# Designing a minibinder for a helix-hairpin-helix protein

The target is a helix-hairpin-helix domain-containing protein from Actinomycetota, possibly just one domain of it: MKKPKKSNQDLDISQAELDRYESLDREWREYGISAPARRALVDAKLYKVSDLRKISQSDLEDLHGMGKSAVARLKVLMNAKKIKFLP

The starting design is a minibinder of 90 residues: NSEEEEEEEEEEEERENQWLERLFKIIIKQAKRILAEAEKKGKKSFKLNLTLEDKKGRLRHVRISVNVSEAKTLEKIALILFDFLMAALQ

A model of the two together, with the target as the first chain:
Amino acid sequence: MKKPKKSNQDLDISQAELDRYESLDREWREYGISAPARRALVDAKLYKVSDLRKISQSDLEDLHGMGKSAVARLKVLMNAKKIKFLP
Amino acid sequence: NSEEEEEEEEEEEERENQWLERLFKIIIKQAKRILAEAEKKGKKSFKLNLTLEDKKGRLRHVRISVNVSEAKTLEKIALILFDFLMAALQ
């Protein structure tokens, strides 16, 4: 599983890591969250809008790859689902 | 000086955050109304005429069309409204 997608001999990156992001970020892709922000969310173990209860707004904003537009879009989703950040 | 610039950035960010929170309230209210009417009347297409303040307090008139055949959840309707409003209220 550690081999690249197309060549058995060119691998140093983990295909399992690529597959893992794709398997975990489906909800974020459904809501149109940008790729850098999706990686930031998955790296923080946040996979669904409801998981945003586990992080403060300040910590979310500090994640590498989390831009202001992504934060605003996440907050629309949170308001619609009545989900609040950690205090 | 850099302290003064940082303070001005923080104040502008706070004003933008407050404006966004007011905008979110409007979006969720309209999305709930759209969803309820879609369920009650079977209506699939909605046109909204909204008068809103932009970040600078100026009144702006925004026309939005929503088709709920593909966006049947509150959050998806809310995202459609958000995208239209952010584009219109730049």
């Amino acid at each position: 599983m550690k081999k690249p997608k197309k060549s058995n001999q060119d691998l140093d990156i983990s295909q399992a890591e690529l597959d893992r992001y794709e398997s975990l970020d489906r909800e974020w892709r459904e809501y149109g969250i940008s790729a850098p922000a999706r990686r930031a969310l998955v790296d923080a173990k946040l996979y669904k809008v409801s998981d945003l209860r586990k992080i403060s707004q300040s910590d979310l904003e500090d994640l590498h790859g989390m831009g202001k537009s992504a934060v605003a879009r996440l907050k629309v989703l949170m308001n619609a689902k009545k989900i609040k950040f950690l205090p | 000086n850099s302290e003064e610039e940082e303070e001005e950035e923080e104040e502008e960010e706070e004003r933008e955050n407050q404006w966004l929170e007011r905008l979110f309230k409007i979006i969720i209210k309209q999305a709930k109304r759209i969803l309820a009417e879609a369920e009650k009347k079977g209506k699939k297409s909605f046109k909204l005429n909204l008068t809103l303040e932009d970040k600078k307090g100026r009144l702006r008139h925004v026309r939005i069309s929503v088709n709920v055949s593909e966006a049947k959840t509150l959050e998806k309707i809310a995202l459609i409204l958000f995208d239209f409003l952010m584009a219109a209220l730049q």

The site is mostly helical, made of target E30 and Y31 and a stretch from A72 to K82. Hydrophobic V76, L77 and A80 lie among positively charged R73, K75 and K81. The binder meets this surface with helix 1 (E21, F24, I28, K32) and helix 2 (L74, E75, K76, L79, F82, D83).

All structures and binding effects here are computed estimates, and none has been checked by experiment. Each mutant is made from the baseline, the best design up to that point, and compared with it. Replacements are always in the binder.

## The two helices around target V76

Q: What does F24Y, in helix 1, do to the starting design?

A: It is predicted to improve binding, and this mutant becomes the baseline. F24 rests against target K75 and V76. Tyrosine keeps both contacts and also reaches target N79. A hydrophobic ring with a polar tip plausibly suits this spot, where a valine lies beside polar residues, though the added contact need not be the cause of the gain.

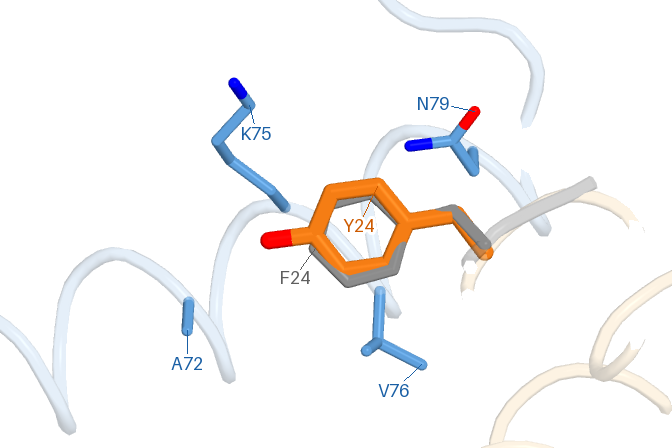
F24Y beside target A72, K75, V76 and N79, with the old side chain in gray, the new one in orange and target residues in blue. The close-ups each come from a single predicted structure, whose polar contacts are dashed; the discussion ignores those that don't recur across predictions.

Q: How does a mutant with Y24E in helix 1, plus L79E and D83E in helix 2, compare?

A: Predicted affinity falls sharply. E24 forms a salt bridge with target K75, and E79 and E83 each form one with target R73. However, L79 was nestled among target Y31, R73, V76 and L77, and glutamate gives up the valine and leucine. Binder E75 also loses its hydrogen bond to target Y31 and its contact with L77, while helix 1 picks up contacts with target K68. Charge pairing seems a poor substitute for hydrophobic contact here, although the three replacements cannot be judged separately.

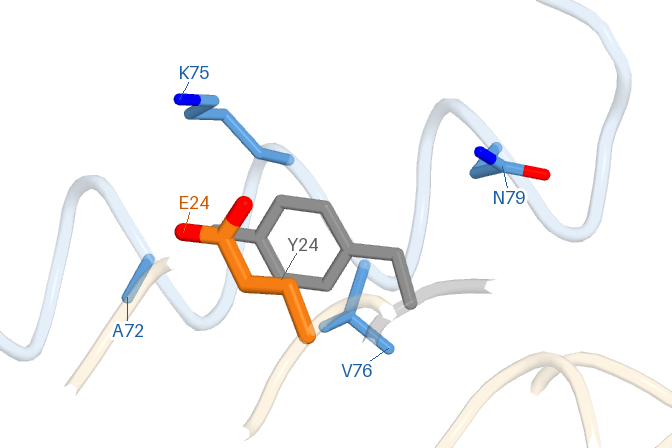
Y24E with target A72, K75, V76 and N79.

Q: What happens with L79Q alone?

A: This replacement is predicted to impair binding severely, and the model can no longer place the binder reliably. Glutamine is close to leucine in size but ends in an amide that needs hydrogen-bond partners. The likely problem is putting that polar group against target V76, L77 and the ring of Y31.

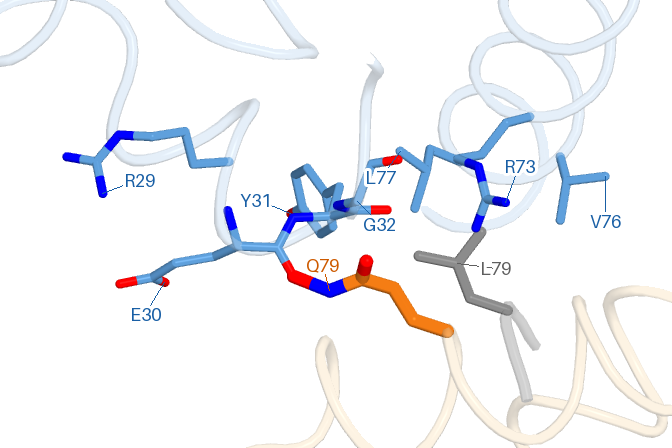
L79Q with target Y31, R73, V76, L77 and neighboring residues.

Q: What is the effect of Y24Q together with L74D and D83E in helix 2?

A: There is a steep fall in predicted affinity. Q24 stays against target K75 and V76 and hydrogen-bonds to N79, and E83 preserves the salt bridge to target R73. D74 loses the contact that leucine made with target A80, and binder K76 no longer pairs with target E30. An aspartate is a poor match for an alanine's methyl group, which may contribute, but this mutant does not isolate it.

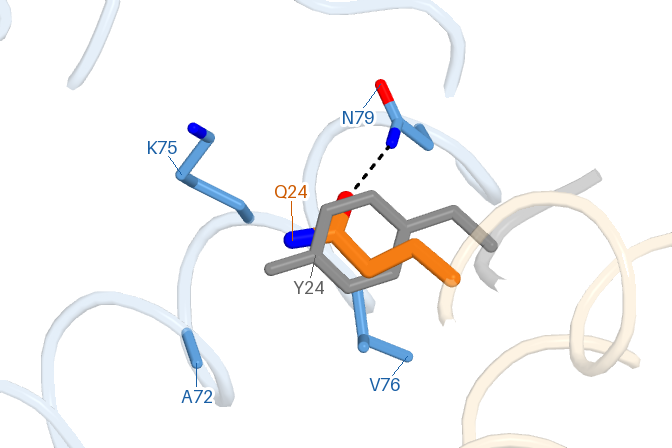
Y24Q with target A72, K75, V76 and N79.

## The contacts from target Y31 to K81

Q: How do E21M in helix 1 and E75A and A78G in helix 2 fare together?

A: They are predicted to impair binding greatly. M21 loses the salt bridge to target K75. E75 hydrogen-bonded to target Y31, lay along L77 and formed a salt bridge with K81, whereas the short alanine touches only Y31. Position 78 just grazes target V76 before and after, but glycine tends to destabilize helices. Lost charge pairs and a looser helix could both be involved.

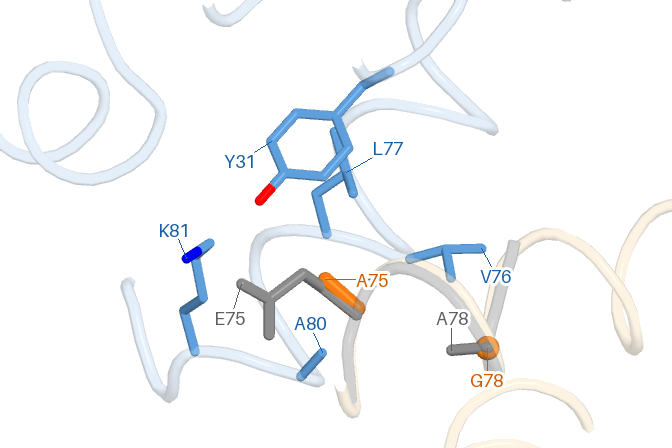
E75A and A78G with target Y31, V76, L77, A80 and K81.

Q: What does L79K do?

A: Predicted affinity falls a long way, and no dependable bound arrangement emerges. Lysine has a long hydrocarbon stem, but it brings a positive charge to leucine's place among target Y31, V76 and L77, close to the positive R73. Since neutral glutamine also fares badly, the simplest inference is that this position needs a nonpolar side chain.

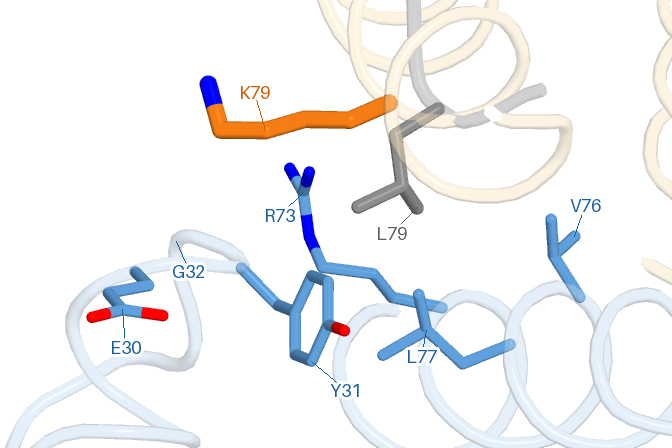
L79K with target E30, Y31, G32, R73, V76 and L77.

Q: What about Y24F and I28F in helix 1, combined with F82E in helix 2?

A: The combination is predicted to impair binding heavily, leaving the binder's position uncertain. In the baseline, I28 meets target N79 and A80, and F82 covers target A72, R73 and V76. Y24F undoes the earlier gain, but the starting design binds in the model with F24. Suspicion therefore falls on the bulkier ring at 28, the charge at 82, or both.

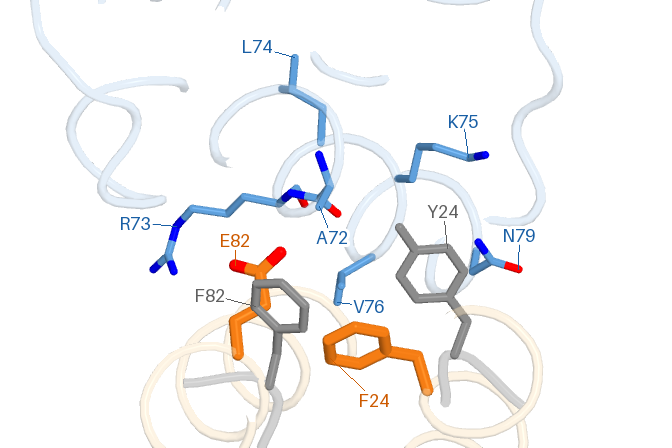
Y24F and F82E, with the mutant laid onto the baseline's pose, beside target A72, R73, K75, V76 and N79.

Q: What follows from E75L by itself?

A: Predicted affinity falls drastically, and the modeled complex becomes unreliable. Leucine could offer hydrophobic contact to target L77, but it can neither accept a hydrogen bond from Y31 nor pair with K81. Glutamate seems to fit because it combines a short hydrocarbon stem with a carboxylate that serves both polar partners.

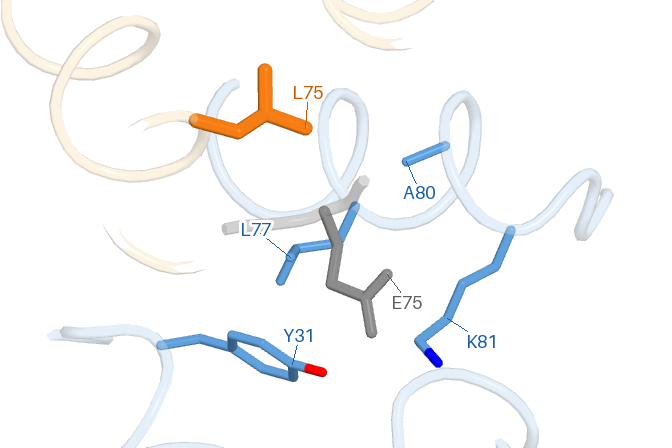
E75L, with the mutant laid onto the baseline's pose, beside target Y31, L77, A80 and K81.

Q: How does Y24L compare with the baseline?

A: Predicted affinity is about the same, and Y24 stays. Leucine keeps target K75 and V76 but loses N79, while binder L20 gains a contact with target A72. Neither an aromatic ring nor the N79 contact appears essential, so hydrophobic cover for K75 and V76 may be the main job here. The contacts do not settle why leucine matches tyrosine when phenylalanine falls short.

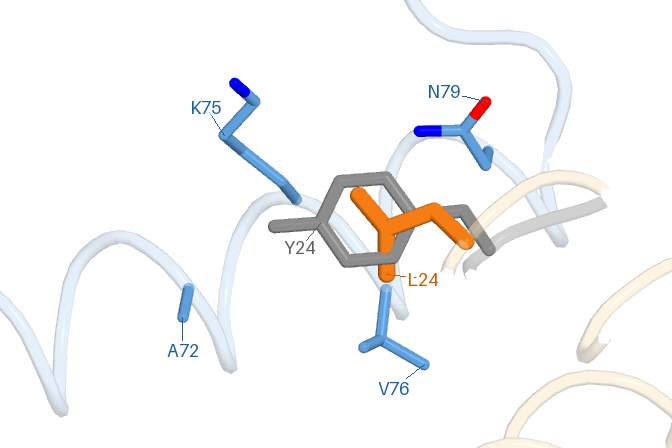
Y24L with target A72, K75, V76 and N79.

Q: What happens when helix 2 takes L74F, L79S and F82M?

A: This mutant is predicted to impair binding badly, and the model finds no trustworthy placement for it. The original side chains touch target A80, the patch around Y31 and L77, and A72 and V76, respectively. Small, polar serine would leave leucine's space at 79 partly empty, consistent with the other results there. The replacements at 74 and 82 may add to the loss.

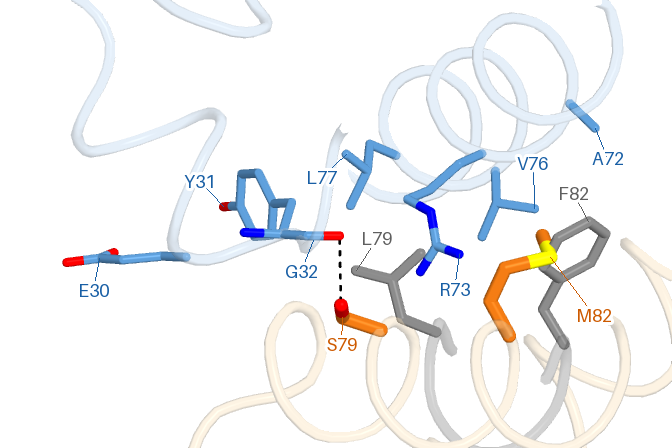
L79S and F82M with target Y31, A72, R73, V76, L77 and neighboring residues.

Q: What comes of E21N, E75L and K76A together?

A: A large fall in affinity is predicted. L75 lies against target Y31, L77, A80 and K81, but lacks glutamate's hydrogen bond and salt bridge. N21 loses the pairing with target K75, and A76 leaves target E30 and Y31. E75L is damaging even alone, so this says little about the other two replacements. It does suggest that touching more residues cannot make up for missing polar partners.

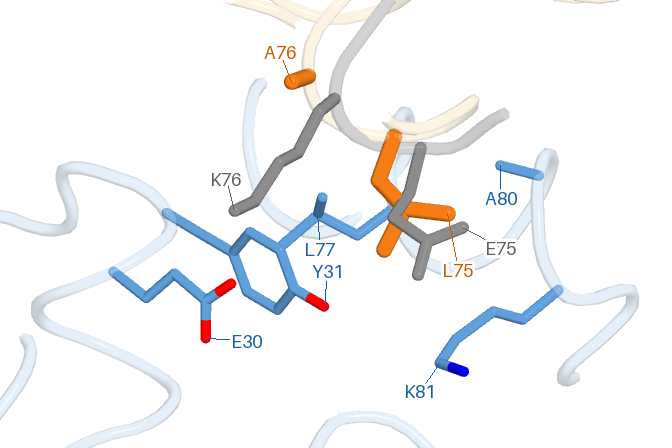
E75L and K76A with target E30, Y31, L77, A80 and K81.

Q: How does N17K in helix 1 perform alongside K76L and L81I in helix 2?

A: Predicted affinity rises, and all three replacements enter the baseline. L76 gives up lysine's salt bridge with target E30 but keeps the contact with Y31. Positions 17 and 81 make no lasting contact with the target before or after. Leucine may be a better partner for the tyrosine ring, or the other replacements may act through the binder's fold, so none can take sole credit. The E30 salt bridge appears dispensable in this combination.

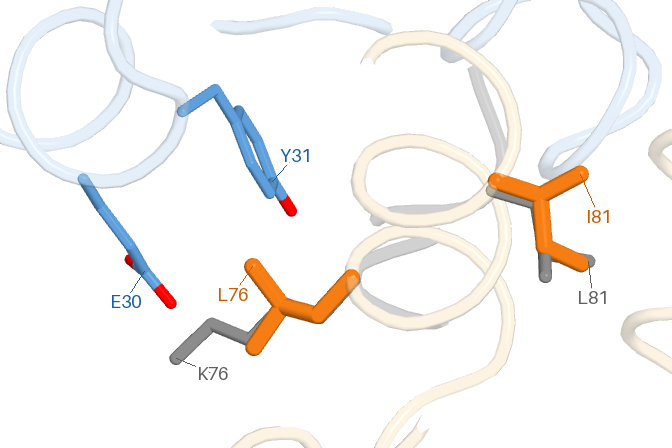
K76L and L81I, with target E30 and Y31.

## The early turns of helix 1 and the scaffold

Q: What does E13D do to this baseline?

A: It leaves predicted affinity essentially unchanged and is not kept. Aspartate preserves the negative charge on a shorter side chain, and neither residue engages the target consistently.

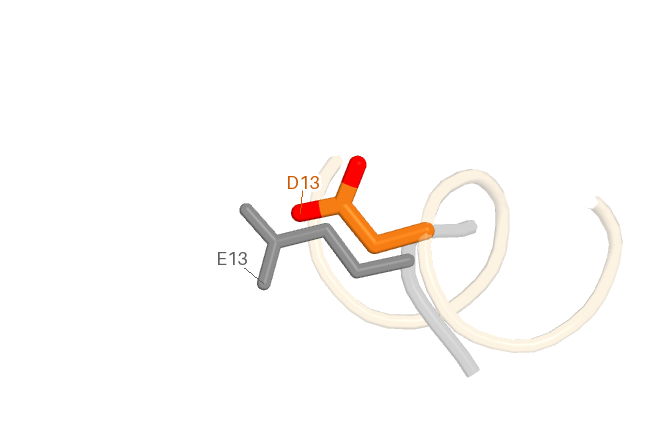
E13D, with no target residue close enough to be drawn.

Q: What if E13D is joined by E16V in helix 1 and T51N in strand 1?

A: Binding is predicted to be much the same, so the baseline stands. All three positions remain clear of the target. Binder E75 loses its hydrogen bond to target Y31 without an evident cost, which hints that its salt bridge to K81 may be the more important of its polar contacts.

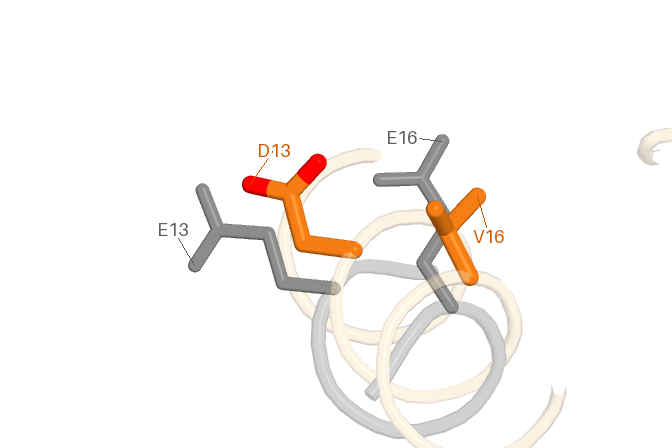
E13D and E16V, with no target residue close enough to be drawn.

Q: How does E13D fare with Q18A in helix 1 and F84S in helix 2?

A: Predicted affinity holds about level, and the mutant is set aside. D13 only brushes target K68, while positions 18 and 84 have no regular partner on the target. Even losing a large aromatic side chain from helix 2 has little effect here, probably because it lies outside the binding surface.

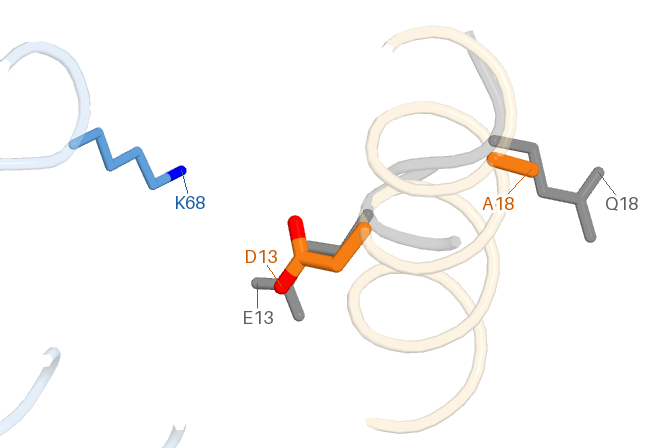
E13D and Q18A, with target K68.

Q: What is the result of E11A and A36S in helix 1 with L59M in strand 2?

A: No appreciable change in binding is predicted, and the baseline remains. The replacements remove a charge, add a hydroxyl and swap one hydrophobic side chain for another, all at positions that do not hold the target.

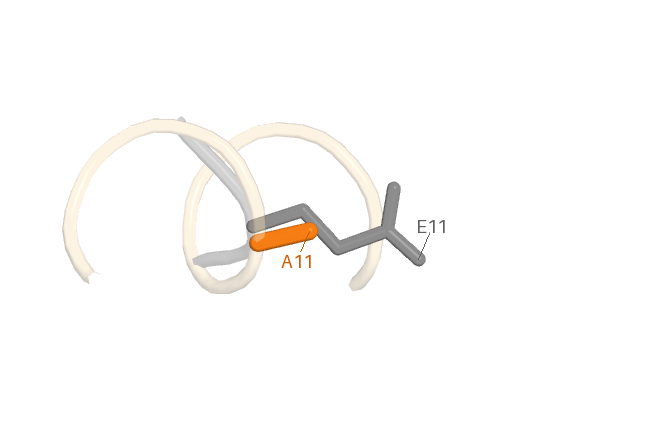
E11A, with no target residue close enough to be drawn.

Q: What does E7S, in helix 1, do?

A: Predicted affinity stays roughly where it is, and E7 is retained. Neither glutamate nor serine maintains contact with the target, and this one charge in a strongly acidic stretch seems to matter little.

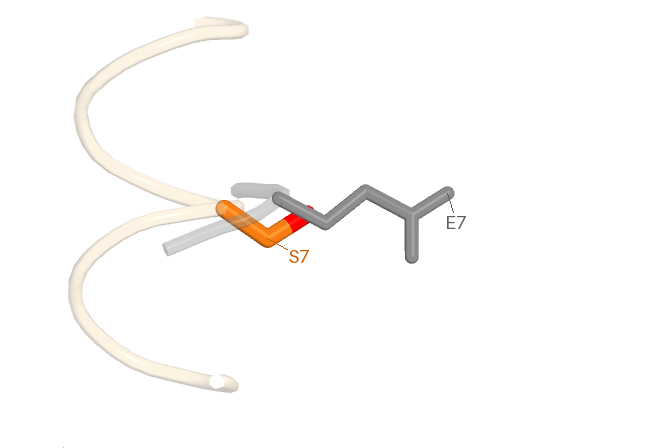
E7S, with no target residue close enough to be drawn.

## The whole interface

The best design carries N17K, F24Y, K76L and L81I. It is predicted to bind better than the starting design, with a confidently modeled interface.

Its sequence is: NSEEEEEEEEEEEEREKQWLERLYKIIIKQAKRILAEAEKKGKKSFKLNLTLEDKKGRLRHVRISVNVSEAKTLELIALIIFDFLMAALQ

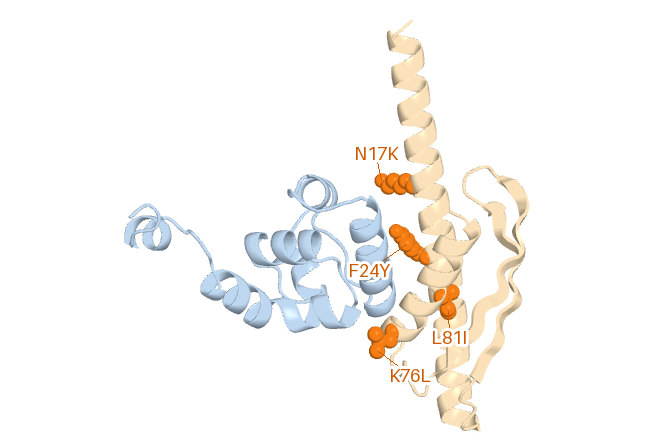
The final complex, with the target in pale blue, the binder in pale orange and side chains that differ from the start as orange spheres.

The predictions favor a hydrophobic center on target V76, flanked by acidic side chains that meet the target's positive charges. The clearest requirements are leucine at binder position 79, among target Y31, R73, V76 and L77, and glutamate at 75, reaching target K81 and Y31. Position 24 does well with tyrosine or leucine over target K75 and V76. Leucine at 76 against target Y31 is favored as part of a group of replacements.

Binder I28, L74 and F82 extend the hydrophobic surface, while E21 and D83 pair with target K75 and R73. These are reasonable to keep, though they are only ever changed in combination. Binder K32 remains near the like charge of target K82, and its replacement is untested.

The predictions argue against polar or charged residues at 79, against removing the carboxylate at 75, and against trading central hydrophobic contacts for extra salt bridges. Replacements confined to positions away from the site offer little predicted gain.